Side-chain swaps in a minibinder for a tetracycline repressor-like protein

The target was a tetracycline repressor-like C-terminal domain-containing protein from Actinomycetes.

Target sequence: MSRRERRRLETYDEIVEVSRTLLRHGDTLSLRAVATQMGMTPPALYRYIDSVDELHVLVARDICNDVVAAMDKARDHYPCDDPAARLAASATMLRCWALANRIEFQMAFANPTLAAASCPIRRKELGLLDEGGDDSPNPFAAHFAGLFIELHSQGLIAVPAPADLDPGLHALIQESASKRGDPFVAALGIEGLGTLWLFKLAWARLYGVLMVEVFGQVEAELIGSDSVFNTLMRETFASVGLADSWDRLIGVSRDTALRAGAELAAGH

Starting binder sequence: SKEKKLKLALIRAIVYVYYYFEGESEETIERILKEIKDALRRKLRKGDSTLEDLYDLVRRETRRAYRRVRRRRRRR

Co-folded model of the target and the binder:
Amino acid sequence: MSRRERRRLETYDEIVEVSRTLLRHGDTLSLRAVATQMGMTPPALYRYIDSVDELHVLVARDICNDVVAAMDKARDHYPCDDPAARLAASATMLRCWALANRIEFQMAFANPTLAAASCPIRRKELGLLDEGGDDSPNPFAAHFAGLFIELHSQGLIAVPAPADLDPGLHALIQESASKRGDPFVAALGIEGLGTLWLFKLAWARLYGVLMVEVFGQVEAELIGSDSVFNTLMRETFASVGLADSWDRLIGVSRDTALRAGAELAAGH
Amino acid sequence: SKEKKLKLALIRAIVYVYYYFEGESEETIERILKEIKDALRRKLRKGDSTLEDLYDLVRRETRRAYRRVRRRRRRR
């Protein structure tokens, strides 16, 4: 890599760091604000970033990478032959991160233009991917999808038969699979459709509780006691046949939250 | 067993590669999966690896391949 390429990459890193600093301070994220903070003219910044939408995508990806790194670390505290514990740890770390970083979490996960950072199909539907297949990585979806596929392949969950699935899921997957196929089917065969459905429902529950907590639409006492989050986690594990594991899994969640609190505070 | 560990590691590789390389051709995805499969087989021939060792290898190889593909796209 040439010295010119290295300096260009370093400038992109600075653009992202300045942008995230602006976000954390509650300032407006604009190309003008970024240029001012970096001591650049707006034309000089345009050599790197063509639009505010491009800036938002770049920043949201970096935020998402930090979230995934935190979830990876929490997950990997637990052994590979216990994917239920790994899932509980990952979901708990995501919540802890979201509550500690509400503005950045909203930027990456709650902005309709940028919500596709966590769902490639939704990014395409919203026009955030071109016909040539913008291959923005989706390590966030891979993290949770991997855990659901591990649960299936290790025989740890009750997977609905493909014949018992909602007809809308079959139609959607068949239409999409004509081009490349779905990761759950590629990894698990046709029985992977059941696990894909469980994954979609679990994400809807997790995302829903995180949004109401991040936006303060649940009482602060219930956020502080983890009551809504824990209840929805318990119901989600029960819905996949893991109700008998809940006494252990709530322990995993509590321990993960304690480690997360220490780590997120120290990360100043 | 080595066969069970390899099977689980390959399942994980498929998931990661499909999500990391969304939008890439099937030829590219198949090439990357073959590279990871070969790396896993080499690791297992050298000795008895834990499932965690194999999952770490999948992660590293997937990220290495992603950086290579991203660098190629940036050059355009």

All structures and binding effects described here were computed, not measured.

The first candidate was E52P, in the binder's third helix, where Glu52 rested against the target's Cys80. Relative to the starting sequence, predicted binding deteriorated, and the swap was dropped. The variant could not be placed on the target with confidence. Proline lacks a backbone amide hydrogen and strains helices, so it may have distorted this one.

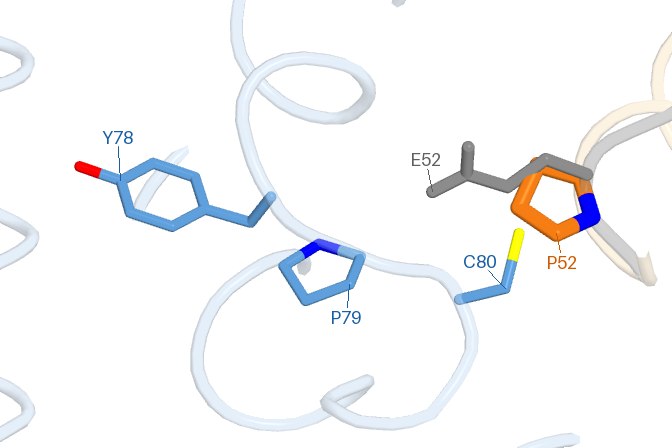
E52P laid onto the earlier design's pose, with the old side chain gray, the new one orange and target Tyr78, Pro79 and Cys80 blue. The close-ups each come from a single predicted structure, whose polar contacts are dashed; the text goes by what most predictions agree on, which may be fewer bonds.

E22P altered the loop after the binder's first helix, where Glu22 touched target Pro120. The variant's predicted affinity increased, and it became the parent sequence. Pro22 lay against target Asp135 and Ser136 and made a backbone hydrogen bond to target Arg180, although binder Tyr18 lost contact with that arginine. Proline may have stiffened the loop in a useful shape, and removing a negative charge near the aspartate may also have helped.

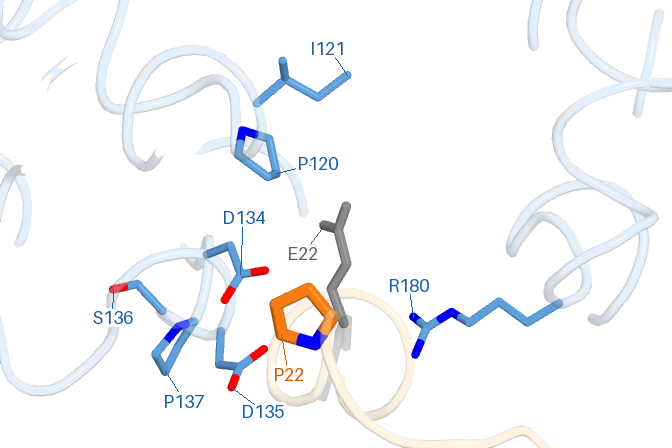
E22P with target Pro120, Asp135, Ser136 and Arg180.

Y20V replaced a first-helix tyrosine that leaned on target Pro137 and Pro139. The model suggested that this severely hindered recognition of the target, so Tyr20 stayed. No reliable bound arrangement emerged. Aromatic rings stack well against prolines, and valine was probably too short to cover this patch.

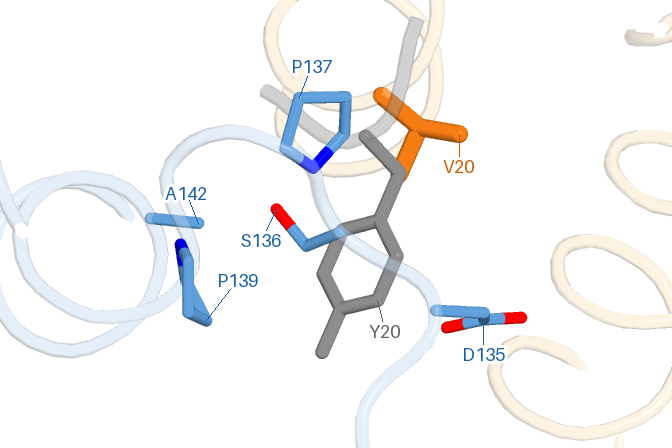
Y20V with target Pro137 and Pro139.

E24K reversed the charge of binder Glu24, a loop residue whose backbone hydrogen-bonded to target Arg180. Computed binding after the swap was about the same, and the parent sequence was retained. Lys24 made the same bond, which likely explains the tolerance: a main-chain contact can survive a very different side chain.

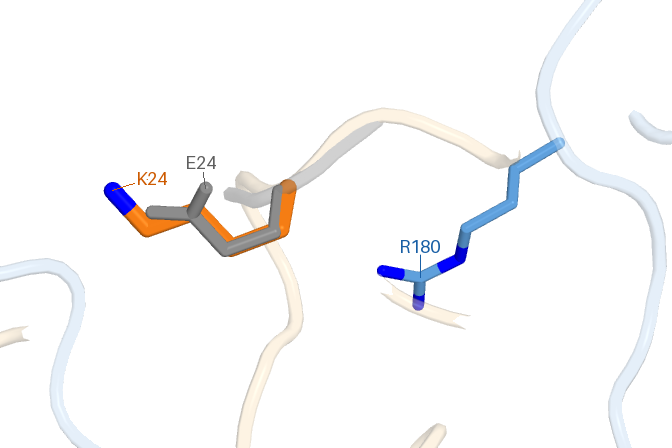
E24K with target Arg180.

I14T changed a first-helix isoleucine that sat against target Ala186 and Ala187. Predicted engagement with the target intensified, and the swap was carried forward. Thr14 touched the same alanines, while binder Leu8 gained contact with target Ser153 and binder Ile11 with target Ile149. The smaller side chain may have let the helix settle closer.

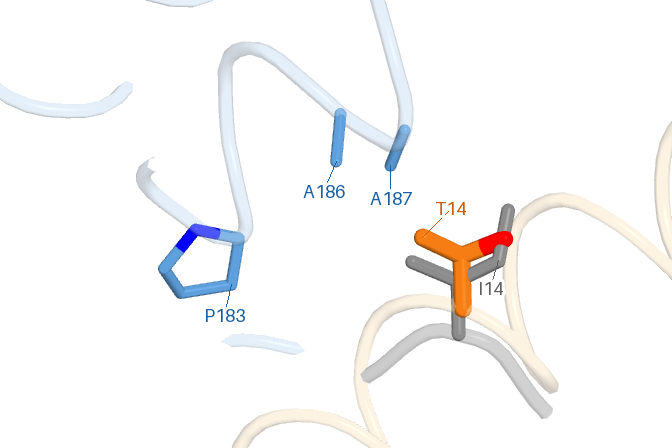
I14T with target Ala186 and Ala187.

Next came I11L, one turn earlier in that helix, where Ile11 met target Ile149, Ser153 and Leu188. Against the parent sequence, modelled binding was essentially unchanged, and the swap was not adopted. Leu11 touched target Ile149, Ala187 and Leu188. Binder Tyr16 gained contact with target Ala142, but binder Leu8 left target Ser153, so gains and losses may have balanced.

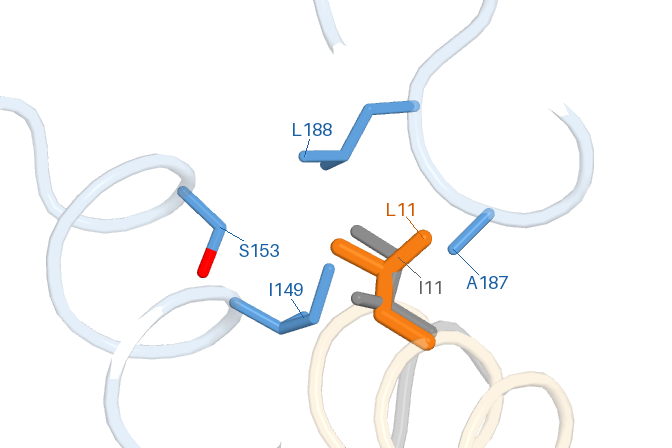
I11L with target Ile149, Ser153, Ala187 and Leu188.

R70K exchanged a third-helix arginine that had no lasting contact with the target. Predicted affinity was roughly maintained, and Arg70 stayed. Lysine made no persistent contact either, consistent with a position outside the interface. Backbone-mediated hydrogen bonds from binder Tyr18 to target Arg180 and from binder Glu26 to target Gly181 disappeared without evident cost.

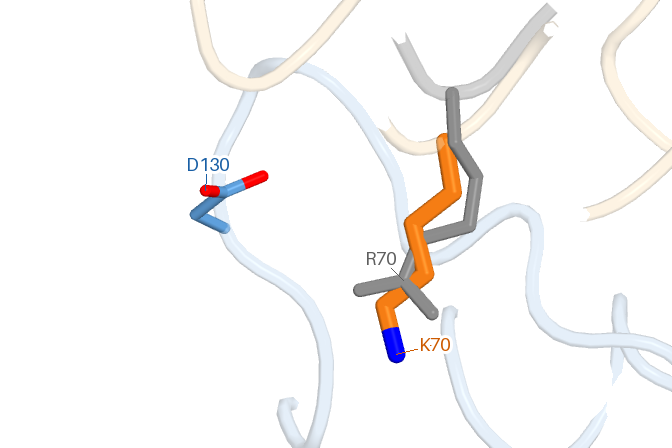
R70K with target Asp130.

R12Q removed a charge from the first helix. Binder Arg12 formed a salt bridge with target Glu150 but also lay near the positively charged target Arg75 and Arg86. The model suggested enhanced recognition, and this candidate became the parent sequence. Gln12 nestled against target Gly146 and hydrogen-bonded to its backbone. Binder Tyr16 gained contact with target Ala142, while binder Glu26 lost its bond to target Gly181. Relief from repulsion, together with the new bond, probably outweighed the lost salt bridge.

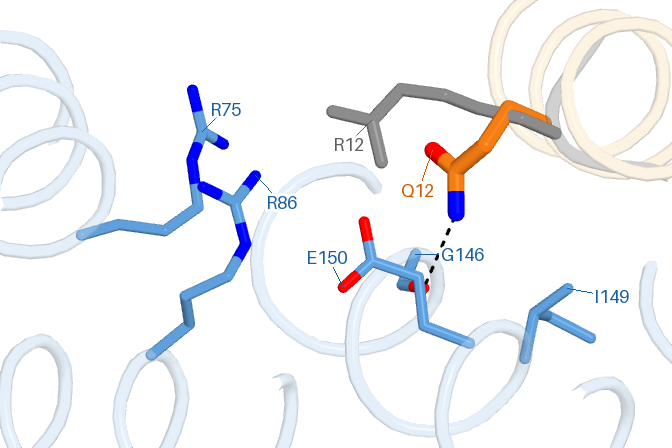
R12Q with target Arg75, Arg86, Gly146 and Glu150.

E52Q neutralized the third-helix glutamate that lay against target Cys80. Binding after this swap was predicted to be much the same, so it was set aside. Gln52 kept that contact and hydrogen-bonded to target Arg86, and binder Glu26 regained its bond to target Gly181. The position apparently needed no charge, and proline's earlier effect more plausibly came from the backbone.

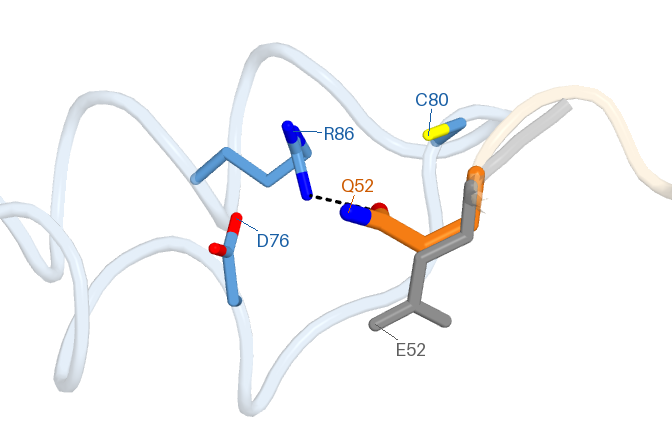
E52Q with target Asp76, Cys80 and Arg86.

R59Y replaced a third-helix arginine that paired with target Asp76 while sitting close to target Arg75. Predicted engagement remained about steady, and Arg59 was kept. Tyr59 lay against target Arg75. Giving up both an attraction and a repulsion for a ring contact may have been an even trade.

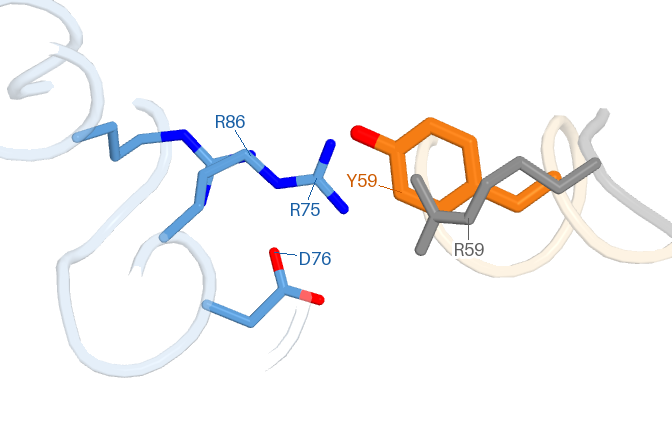
R59Y with target Arg75 and Asp76.

I11L was then tried in the parent sequence that now carried Gln12, where binder Ile11 touched target Ile149. Modelled binding improved, and the swap was carried forward. Leu11 touched the same residue, so the contacts did not explain the gain. Since this swap had been neutral beside Arg12, its value may have depended on its neighbor, although variation between predictions could also have contributed.

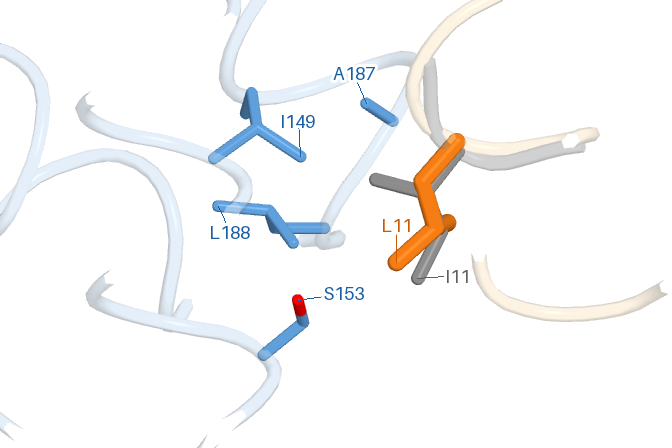
I11L with target Ile149, Ser153, Ala187 and Leu188.

L8R put a charge early in the first helix, where Leu8 only grazed target Ser153. Computed affinity was about level, and the parent sequence stood. Arg8 formed salt bridges with target Asp81 and Glu150. Binder Tyr18 reached target Asp182, and binder Tyr55 switched from packing against target Glu150 to hydrogen-bonding with it. Salt bridges at an interface's edge compete with water, which may explain the lack of benefit.

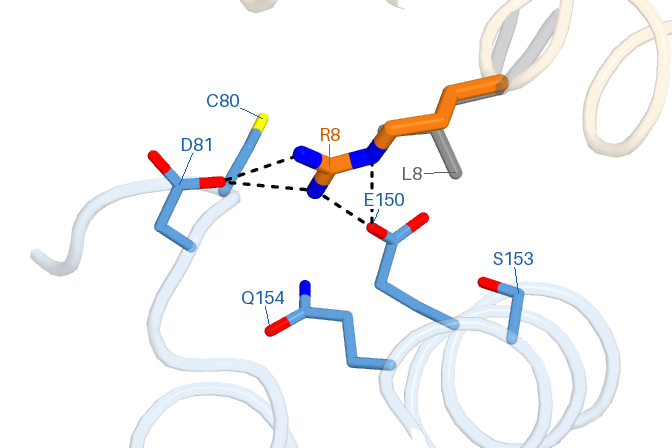
L8R with target Asp81, Glu150 and Ser153.

Y55F removed the hydroxyl from a third-helix tyrosine that rested on target Cys80 and Glu150. The model suggested little effect on recognition, and Tyr55 was retained. Phe55 kept both contacts, implying that the hydroxyl was dispensable.

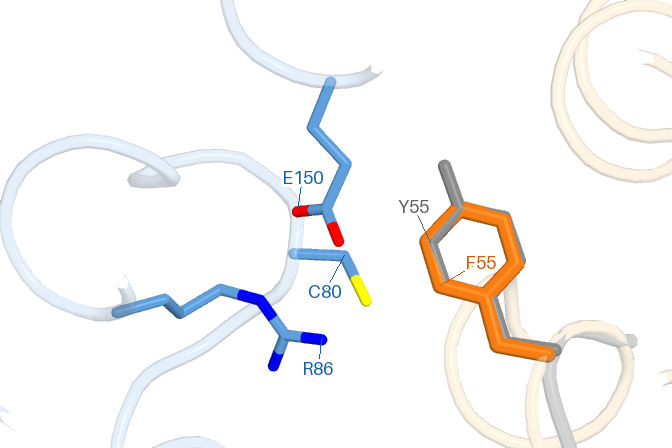
Y55F with target Cys80 and Glu150.

Y55L took away the whole ring that lay against target Cys80 and Glu150. Predicted binding after the swap was weaker, and it was discarded. Leu55 only brushed those residues. Read alongside the phenylalanine result, this suggested that the site needed the reach and flat face of an aromatic ring.

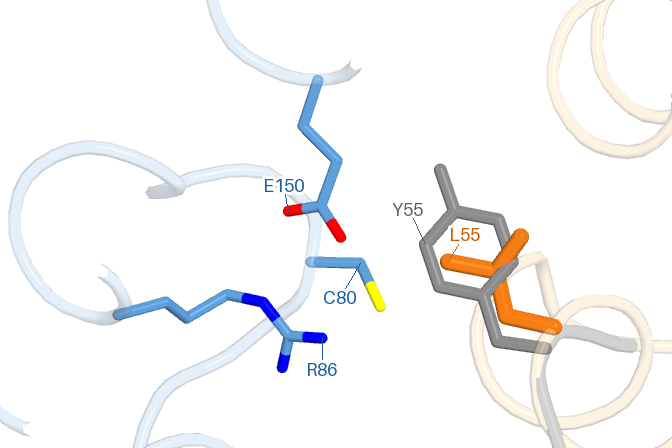
Y55L with target Cys80 and Glu150.

E52Q was revisited in the current parent sequence, where binder Glu52 both touched target Cys80 and hydrogen-bonded to its backbone. Predicted engagement held about steady, and the glutamate stayed. Gln52 lay against target Asp76 and Cys80 and bonded to target Asp76 and Arg86 instead. These polar contacts seemed largely interchangeable.

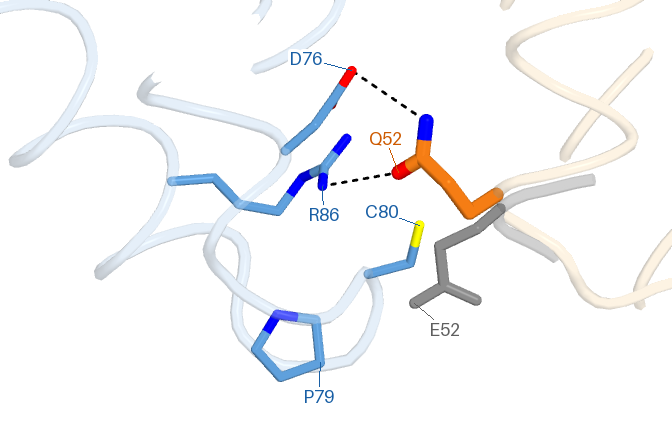
E52Q with target Asp76, Cys80 and Arg86.

V15L enlarged a first-helix valine that fitted against target Ala145 and Ile149. Compared with the parent sequence, modelled binding deteriorated, so Val15 remained. Leu15 kept both contacts and also reached target Pro183. The added contact did not mean a better fit, perhaps because the longer side chain crowded a shallow site.

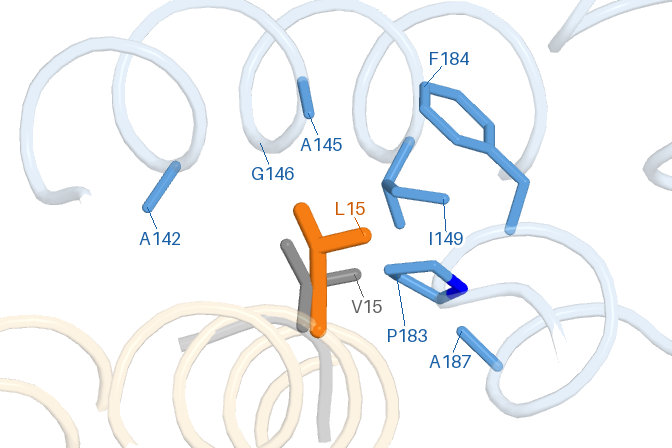
V15L with target Ala145, Ile149 and Pro183.

Y19Q replaced a first-helix tyrosine that lay among target Ala141, Ala142, Ala145 and Pro183 and shared a backbone-to-backbone hydrogen bond with target Asn138. Predicted affinity decreased sharply, and the swap was dropped. Gln19 touched only target Ala142, and the binder shifted. Binder Val15, Tyr20 and Phe21 lost their holds on target Ala145, Pro139 and Arg180, respectively, and new contacts from binder Tyr16, Glu52 and Tyr55 did not compensate. The ring had probably anchored the helix in this nonpolar patch.

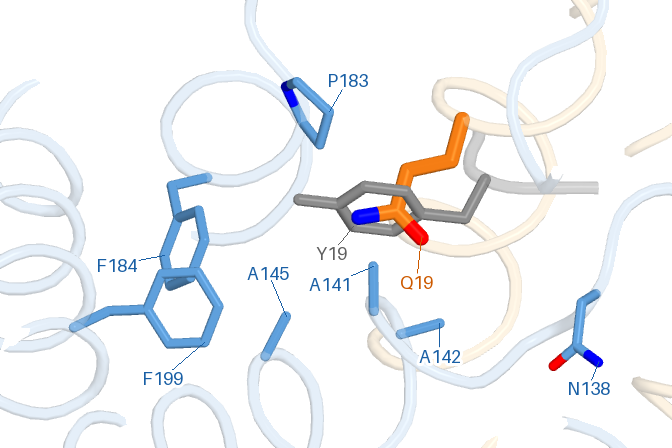
Y19Q with target Asn138, Ala141, Ala142, Ala145 and Pro183.

The best design overall carried I11L/R12Q/I14T/E22P. It was predicted to bind far better than the starting sequence, with a confidently modelled interface.

Final binder sequence: SKEKKLKLALLQATVYVYYYFPGESEETIERILKEIKDALRRKLRKGDSTLEDLYDLVRRETRRAYRRVRRRRRRR

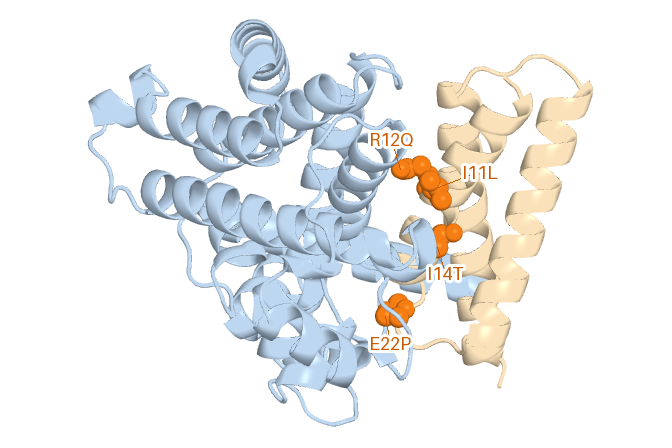
The final complex, with the target pale blue, the binder pale orange and the side chains that differ from the start as orange spheres.

For this target, the predictions favored an interface carried mainly by the binder's first helix. Tyr19 covered the target's patch around Ala142 and Pro183, and Tyr20 covered target Pro137 and Pro139; both appeared to need their large rings. Nearby, compact side chains were preferred: threonine at binder position 14 against target Ala186 and Ala187, and valine at 15 against target Ala145 and Ile149. Neutral glutamine suited binder position 12, by target Gly146, and with it in place leucine was favored at 11. Proline suited loop position 22, where the binder's backbone met target Arg180. The third helix contributed an aromatic ring at position 55, either tyrosine or phenylalanine, against target Cys80 and Glu150.

The predictions argued against trading the rings at binder positions 19, 20 and 55 for smaller side chains, enlarging position 15, keeping a positive charge at 12 near the target's arginines, or putting proline into the helix at 52. Binder positions 8, 24, 59 and 70 tolerated the swaps tried, as did 52 with glutamine, but the salt bridges and hydrogen bonds added among them brought no clear predicted gain.